# Nanobody mutants modelled against the chaperone CsaA

The target was the putative bacterial export-related chaperone CsaA: MFCSGRRPTAPGGGMQTISWNEFELVELRTGTVLDVQEFPQARTPAYIITVDFGDEIGVKKTSARVTHLYSRESLVGRQVLGVVNFPPRQIGPVRSEFLLTGFVQGDGSVVLAVPERPVANGLKLA

The starting nanobody, numbered sequentially along its chain, was: QVQLVESGGGLVQTGDSLRLSCAASGRISDKYDMGWFRQAPGKERELVAAISLYDGSTYYADFAKGRFTISRDNAKNMLYLRMSSLKPEDTAVYYCAAWDSDPDFSNPGGKEYWGQGTQVTVSS

Predicted structure:
Amino acid sequence: MFCSGRRPTAPGGGMQTISWNEFELVELRTGTVLDVQEFPQARTPAYIITVDFGDEIGVKKTSARVTHLYSRESLVGRQVLGVVNFPPRQIGPVRSEFLLTGFVQGDGSVVLAVPERPVANGLKLA
Amino acid sequence: QVQLVESGGGLVQTGDSLRLSCAASGRISDKYDMGWFRQAPGKERELVAAISLYDGSTYYADFAKGRFTISRDNAKNMLYLRMSSLKPEDTAVYYCAAWDSDPDFSNPGGKEYWGQGTQVTVSS
């Protein structure tokens, strides 16, 4: 567990507020899935997913636990939202370069966050 | 707090063998992998081999298969890389590392630990 740098909780148990600058620090960008590979080395079922985030950011790779709801074929060509400004992390033999975003459900499955309509790759979420 | 210290590097001839050692100080969770990376001048750092602290399973980069063997000694808290049939293209700084191999959304990962590296130079 990583607890360093946590902001104080507001009185009365309410949700902590953030500044506009804090929101802008997170680089959430649109991308298109180029390739999905099985990840048999993963301890928790996962795919290795390659995403094109456009010319400025480029192509990035990650490990993602999205095997419950998605086949490899259903992911290729799909647009997604990724956080591209975390430090890279080693996940087994894979150097994970972005966070594929989604919603973790009660059974542990993940529903991906996606653009509602086709958009250019590399657009920043505002 | 974990510290990793590599040893065993040096200058060798093409075809020689070397064994690199990595001493880990402090406790490393069995959720972690340990492994070796290398970085040649002008190139990006690349994974050479890894071993799971959970079940001992191993992974090797294609260039290492058949020539390099990763192993560990849990009692001594040591990680090894035996390198054989060395080639000039194996010349690099070799780093020992440990990382959380199975982070989740509620804990996006523990610390990564890196040694300072040991130079391996393979002359033709």

All structures and effects described here were computed, and none was confirmed by experiment.

## CDR1 and CDR3

A mutant with asparagine in place of both Asp33 (CDR1) and Asp102 (CDR3) was disfavored by the calculation relative to its parent, the starting nanobody. Neither was docked reliably, so the effect of removing these negative charges could not be traced to contacts.

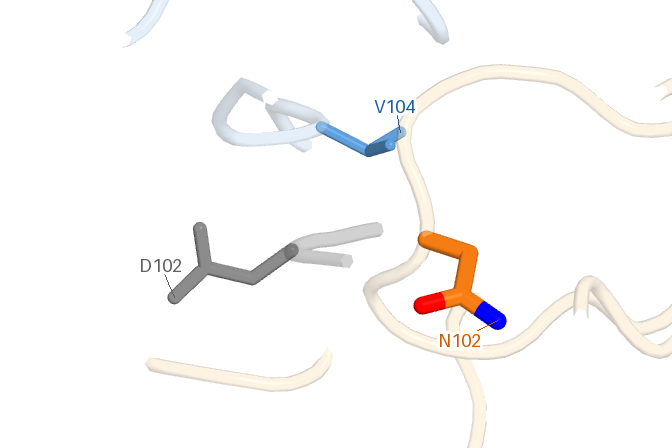
Asparagine in place of binder Asp102 near target Val104, with the parent laid onto the mutant's pose (old side chain gray, new orange, target residues blue). Each close-up shows one of several predicted models, with close polar atoms joined by dashes; the description keeps to bonds found in a majority of the models.

Tryptophan in place of Asp30 (CDR1), together with isoleucine in place of Phe105 (CDR3), lowered predicted affinity. The binding mode remained uncertain and offered no explanation.

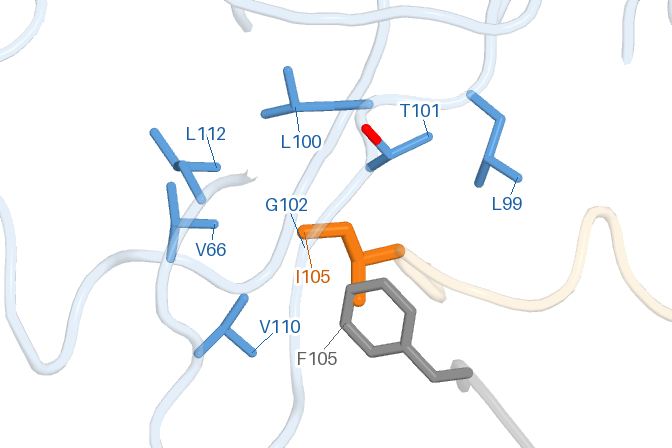
Isoleucine in place of binder Phe105 near target Leu99, Leu100 and Val110, with the parent laid onto the mutant's pose.

Aspartate in place of Asn107 and glycine in place of Glu112, both in CDR3, were also disfavored by the calculation. With no dependable complex to inspect, the starting sequence remained the parent.

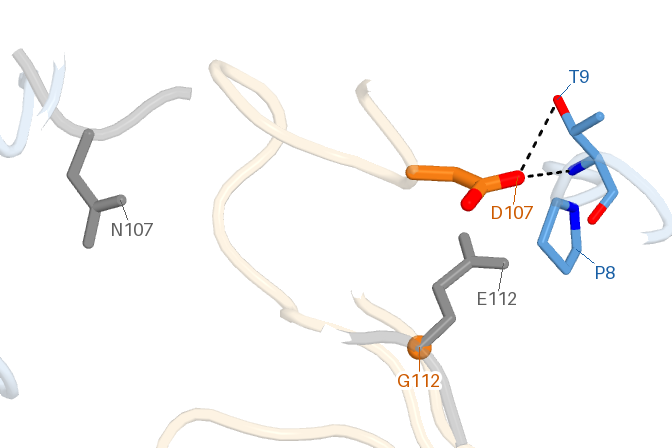
Aspartate in place of binder Asn107 and glycine in place of Glu112, with target Pro8 and Thr9 and the parent laid onto the mutant's pose.

## CDR1 and CDR2

With glutamate in place of Asp33 and serine in place of Tyr54 (CDR2), predicted affinity was higher. The nanobody now settled into a defined position, where Ser54 hydrogen-bonded to target Arg43 and Glu33 grazed target Gly92. The small hydroxyl side chain may have let CDR2 approach the arginine, although the two changes were not tested separately. This mutant became the parent.

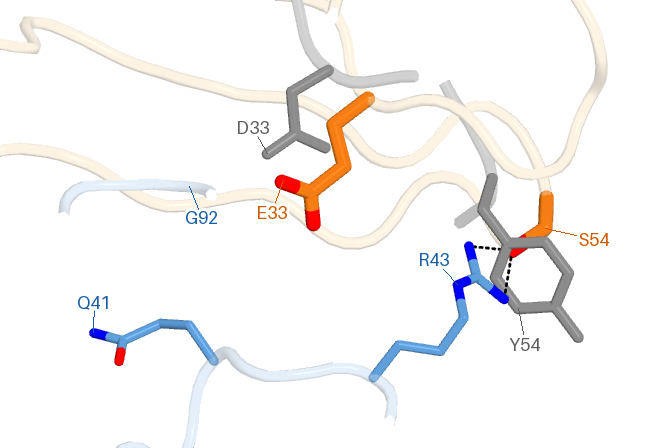
Glutamate in place of binder Asp33 and serine in place of Tyr54, with target Gln41, Arg43 and Gly92.

The calculation favored aspartate in place of Ser52 in CDR2. The serine had made only marginal contact with target Arg43, whereas the aspartate formed a salt bridge with it. Pairing a carboxylate with the positive guanidinium group probably accounted for the gain, and this single change was carried forward.

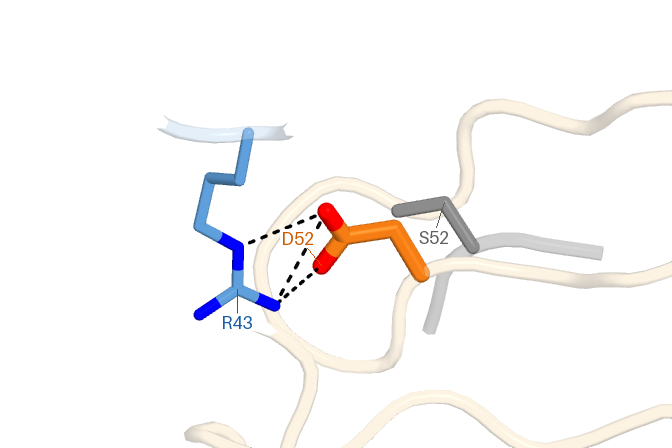
Aspartate in place of binder Ser52, beside target Arg43.

## CDR3 and its neighboring loops

Predicted affinity was far lower with glycine in place of Phe105 and glutamate in place of Lys111, both in CDR3. In the parent, Phe105 lay against target Leu99, while Lys111 had no persistent partner. The mutant could no longer be placed reliably. Losing a hydrophobic ring and loosening the backbone was a plausible cause, but the charge reversal may also have contributed.

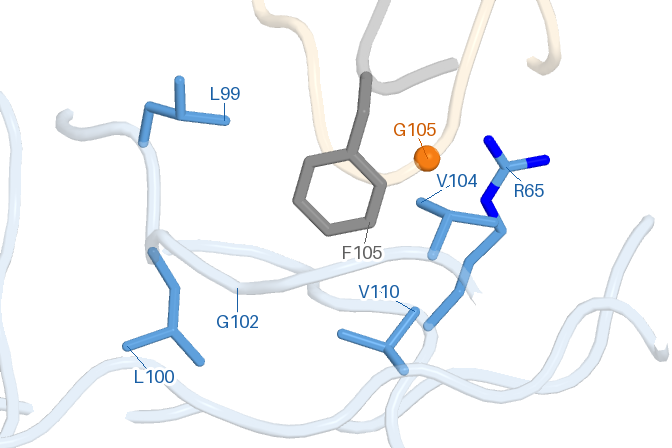
Glycine in place of binder Phe105 near target Arg65, Leu99 and Leu100, with the mutant laid onto the parent's pose.

Histidine in place of Tyr59 (CDR2), combined with glutamine in place of Asp102, was strongly disfavored by the calculation. Tyr59 had rested on target Gln41 and hydrogen-bonded to it, and Asp102 had formed a salt bridge with target Arg65. Histidine has a shorter reach than tyrosine and glutamine has no charge, so either change could have led to the uncertain docking that resulted.

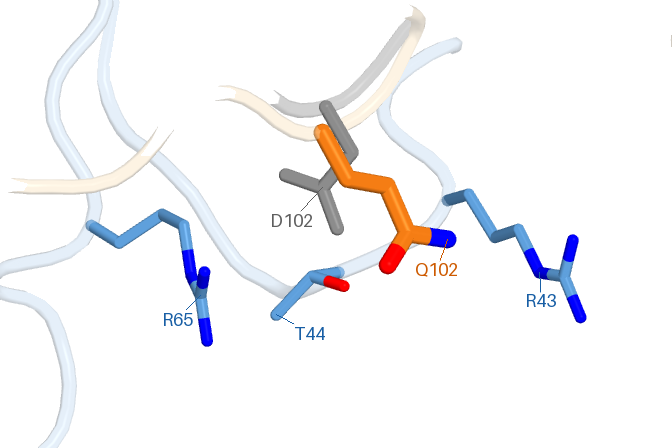
Glutamine in place of binder Asp102, with target Arg43, Thr44 and Arg65.

Tyrosine in place of Ser101 in CDR3 sharply lowered predicted affinity. The serine had hydrogen-bonded to target Arg43, and the mutant had no well-defined binding mode. Tyrosine also carries a hydroxyl, but at the end of a bulky ring, which suggested that this position had little room to spare.

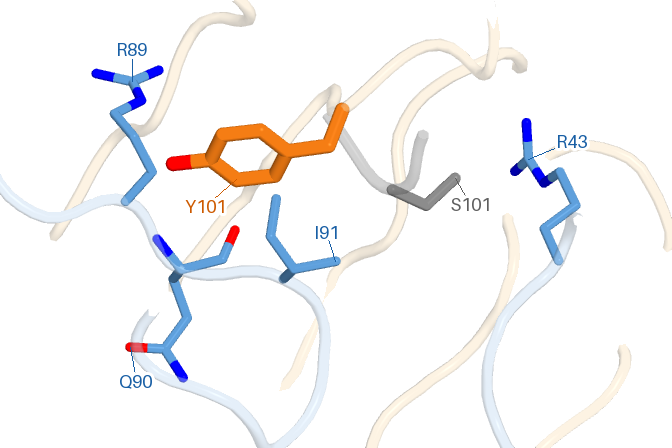
Tyrosine in place of binder Ser101 near target Arg43, Arg89, Gln90 and Ile91, with the mutant laid onto the parent's pose.

The calculation disfavored tryptophan in place of Tyr32 in CDR1. The tyrosine had only brushed target Arg43, and the tryptophan residue made a backbone hydrogen bond with it. However, binder Ser101 lost its hydrogen bond to that arginine and settled against target Ile91. Binder Tyr59 shifted its packing from target Gln41 to Gly92, which binder Trp99 no longer contacted. The larger ring appeared to gain a local bond at the cost of disturbing its neighbors.

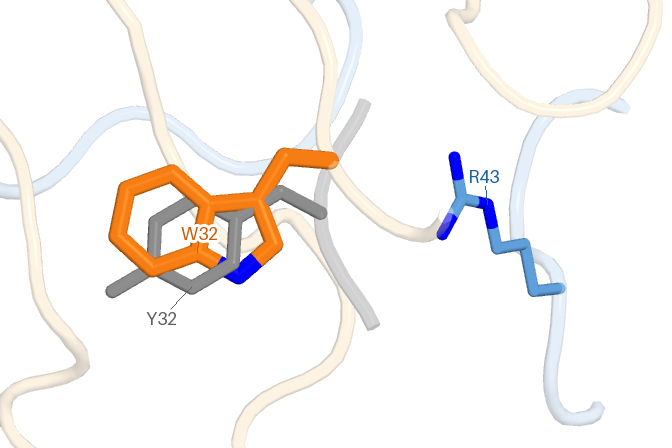
Tryptophan in place of binder Tyr32, beside target Arg43.

Serine in place of Asp52, with tyrosine in place of Phe105, left predicted affinity essentially unchanged. The reversion gave up the salt bridge to target Arg43. Tyr105 kept the contact with target Leu99, extended over target Leu100, Thr101, Val104 and Val110, and hydrogen-bonded to the Leu100 backbone. Since serine had already ranked below aspartate at position 52, the tyrosine may have offset a loss. The parent was retained.

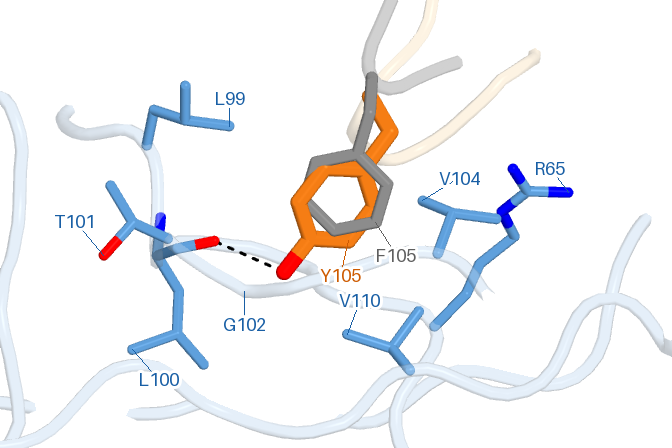
Tyrosine in place of binder Phe105, with target Leu99, Leu100, Thr101, Val104 and Val110.

A mutant with phenylalanine in place of both Gly109 and Gly110 in CDR3 had lower predicted affinity. Position 109 lacked a stable partner before and after, while Phe110 leaned on target Arg89, which the glycine had scarcely reached. Binder Pro103 also gained a backbone hydrogen bond to target Ser63. These contacts did not explain the decline, though the loop may have needed the flexibility of glycine.

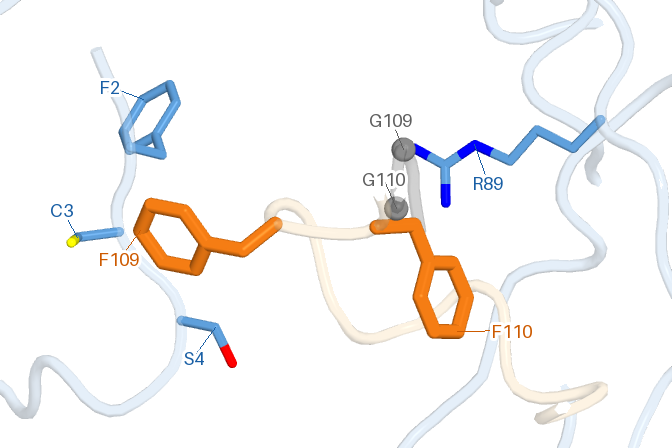
Phenylalanine in place of binder Gly109 and Gly110, with target Phe2, Cys3, Ser4 and Arg89.

Proline in place of Ser54, alongside glutamine in place of Asp102, was disfavored by the calculation. Ser54 was only lightly in contact with target Arg43 in this parent, and proline lost even that. Gln102 lay against target Arg43 and did not replace the salt bridge to Arg65. Binder Ser101 lost its hydrogen bond to the former arginine, and binder Phe105 moved from target Leu99 to Thr101. The missing charge was a likely contributor, but proline could also have distorted CDR2.

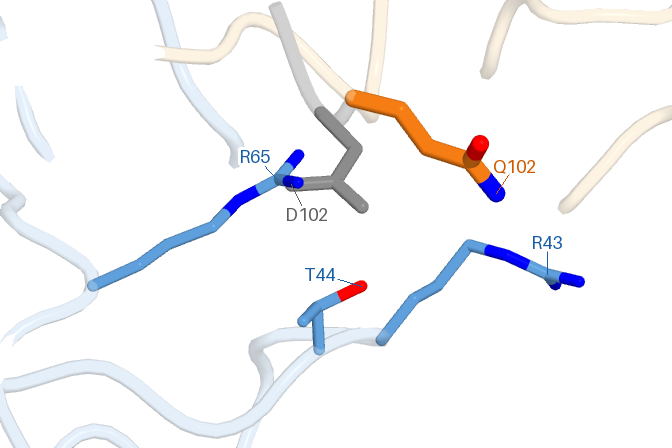
Glutamine in place of binder Asp102, shown with target Arg43, Thr44 and Arg65.

Serine in place of Tyr59 and threonine in place of Phe105 gave much lower predicted affinity. The aromatic rings that had covered target Gln41 and Leu99 were both exchanged for small polar groups, and no reliable complex emerged. The loss could not be apportioned between the two sites.

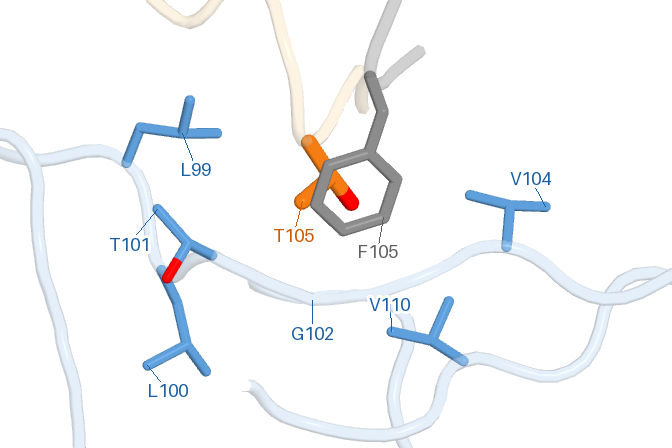
Threonine in place of binder Phe105 near target Leu99, Leu100 and Val110, with the mutant laid onto the parent's pose.

## CDR2 and CDR3

Histidine in place of Asp52, together with serine in place of Asp104 (CDR3), was strongly favored by the calculation. His52 replaced the salt bridge to target Arg43 with packing and a hydrogen bond. Binder Asp55 now supplied a salt bridge to that arginine, and binder Ser57 a hydrogen bond, while the bond from binder Ser101 disappeared. CDR2 thus seemed to enclose the arginine more fully while still balancing its charge.

In CDR3, Asp104 had lain against target Arg65, whereas Ser104 made a backbone hydrogen bond with target Arg89, and binder Pro103 came to rest on target Ala46. Neither change was isolated, and both passed into the new parent.

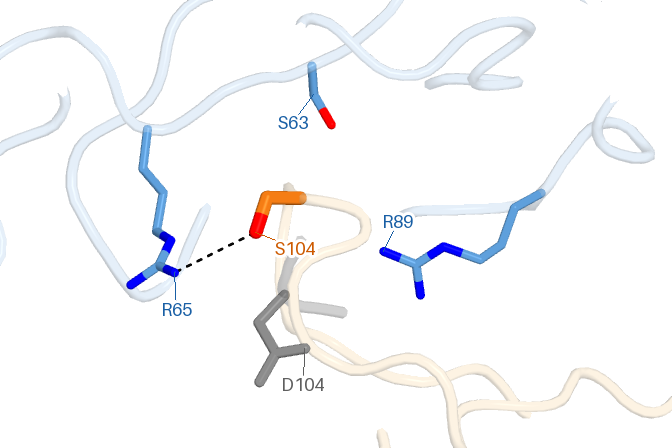
Serine in place of binder Asp104 near target Ser63, Arg65 and Arg89, with the parent laid onto the mutant's pose.

Predicted affinity fell steeply with glutamine in place of His52 and asparagine in place of Tyr59. Asn59 still lay against target Gln41, as the tyrosine had, but Gln52 hardly reached target Arg43. Binder Asp55 and Ser57 lost their bonds to the arginine, and binder Trp99 came away from target Gln90. Binder Ser101 regained its hydrogen bond to the arginine and leaned on it, apparently without compensating. The histidine ring may have organized this cluster, although the change at position 59 could share responsibility.

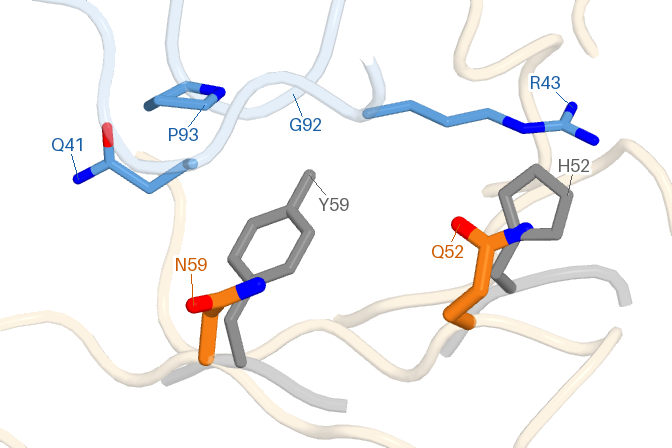
Glutamine in place of binder His52 and asparagine in place of Tyr59, with target Gln41, Arg43, Gly92 and Pro93.

Tryptophan in place of Asp100 in CDR3 made no appreciable difference to predicted affinity. Both residues only skimmed target Arg89, Gln90 and Ile91, although binder Pro108 gained packing against the arginine. The position appeared peripheral and tolerant of bulk, and the change was not kept.

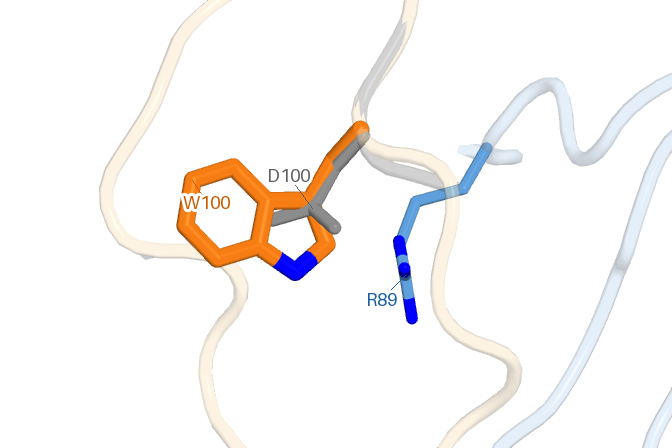
Tryptophan in place of binder Asp100, beside target Arg89.

## What CsaA wants from a binder

The best design overall carried Glu33, His52, Ser54 and Ser104. It had a confidently modelled interface and far higher predicted affinity than the starting nanobody.

Its sequence was: QVQLVESGGGLVQTGDSLRLSCAASGRISDKYEMGWFRQAPGKERELVAAIHLSDGSTYYADFAKGRFTISRDNAKNMLYLRMSSLKPEDTAVYYCAAWDSDPSFSNPGGKEYWGQGTQVTVSS

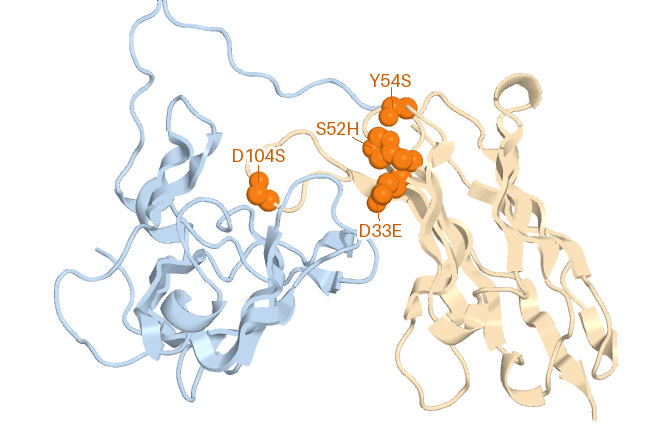
The whole final complex, with the target pale blue, the binder pale orange and side chains that differ from the start as orange spheres.

The predictions favored a binder that complemented the target's arginines with well-placed polar and acidic groups. Target Arg43 was held by a histidine ring at binder position 52, a carboxylate at 55 and a hydroxyl at 57. Target Arg65 paired with binder Asp102, and target Arg95 with binder Glu112. Target Arg89 made backbone hydrogen bonds with binder Asp102 and Ser104. Placement seemed to matter more than net charge, since the strongly favored mutant removed two aspartates.

The preferred model also relied on ring-shaped side chains. Binder Phe105 sat against target Phe86, Arg89, Phe98 and Leu99, and tyrosine there appeared tolerable. Binder Pro103 fitted against target Phe39, Ala46 and Arg65, and binder Tyr59 covered target Gln41. Binder Trp99 spanned target Gln90 to Gly92, supported by framework Phe37 and Trp114 on target Gln90 and framework Leu47 on target Pro93.

The predictions argued against added bulk at binder positions 32 and 101, and against paired phenylalanines at 109 and 110. They also disfavored every mutant that neutralized binder Asp102 or removed the six-membered ring at 59 or 105, although each of those carried a second change.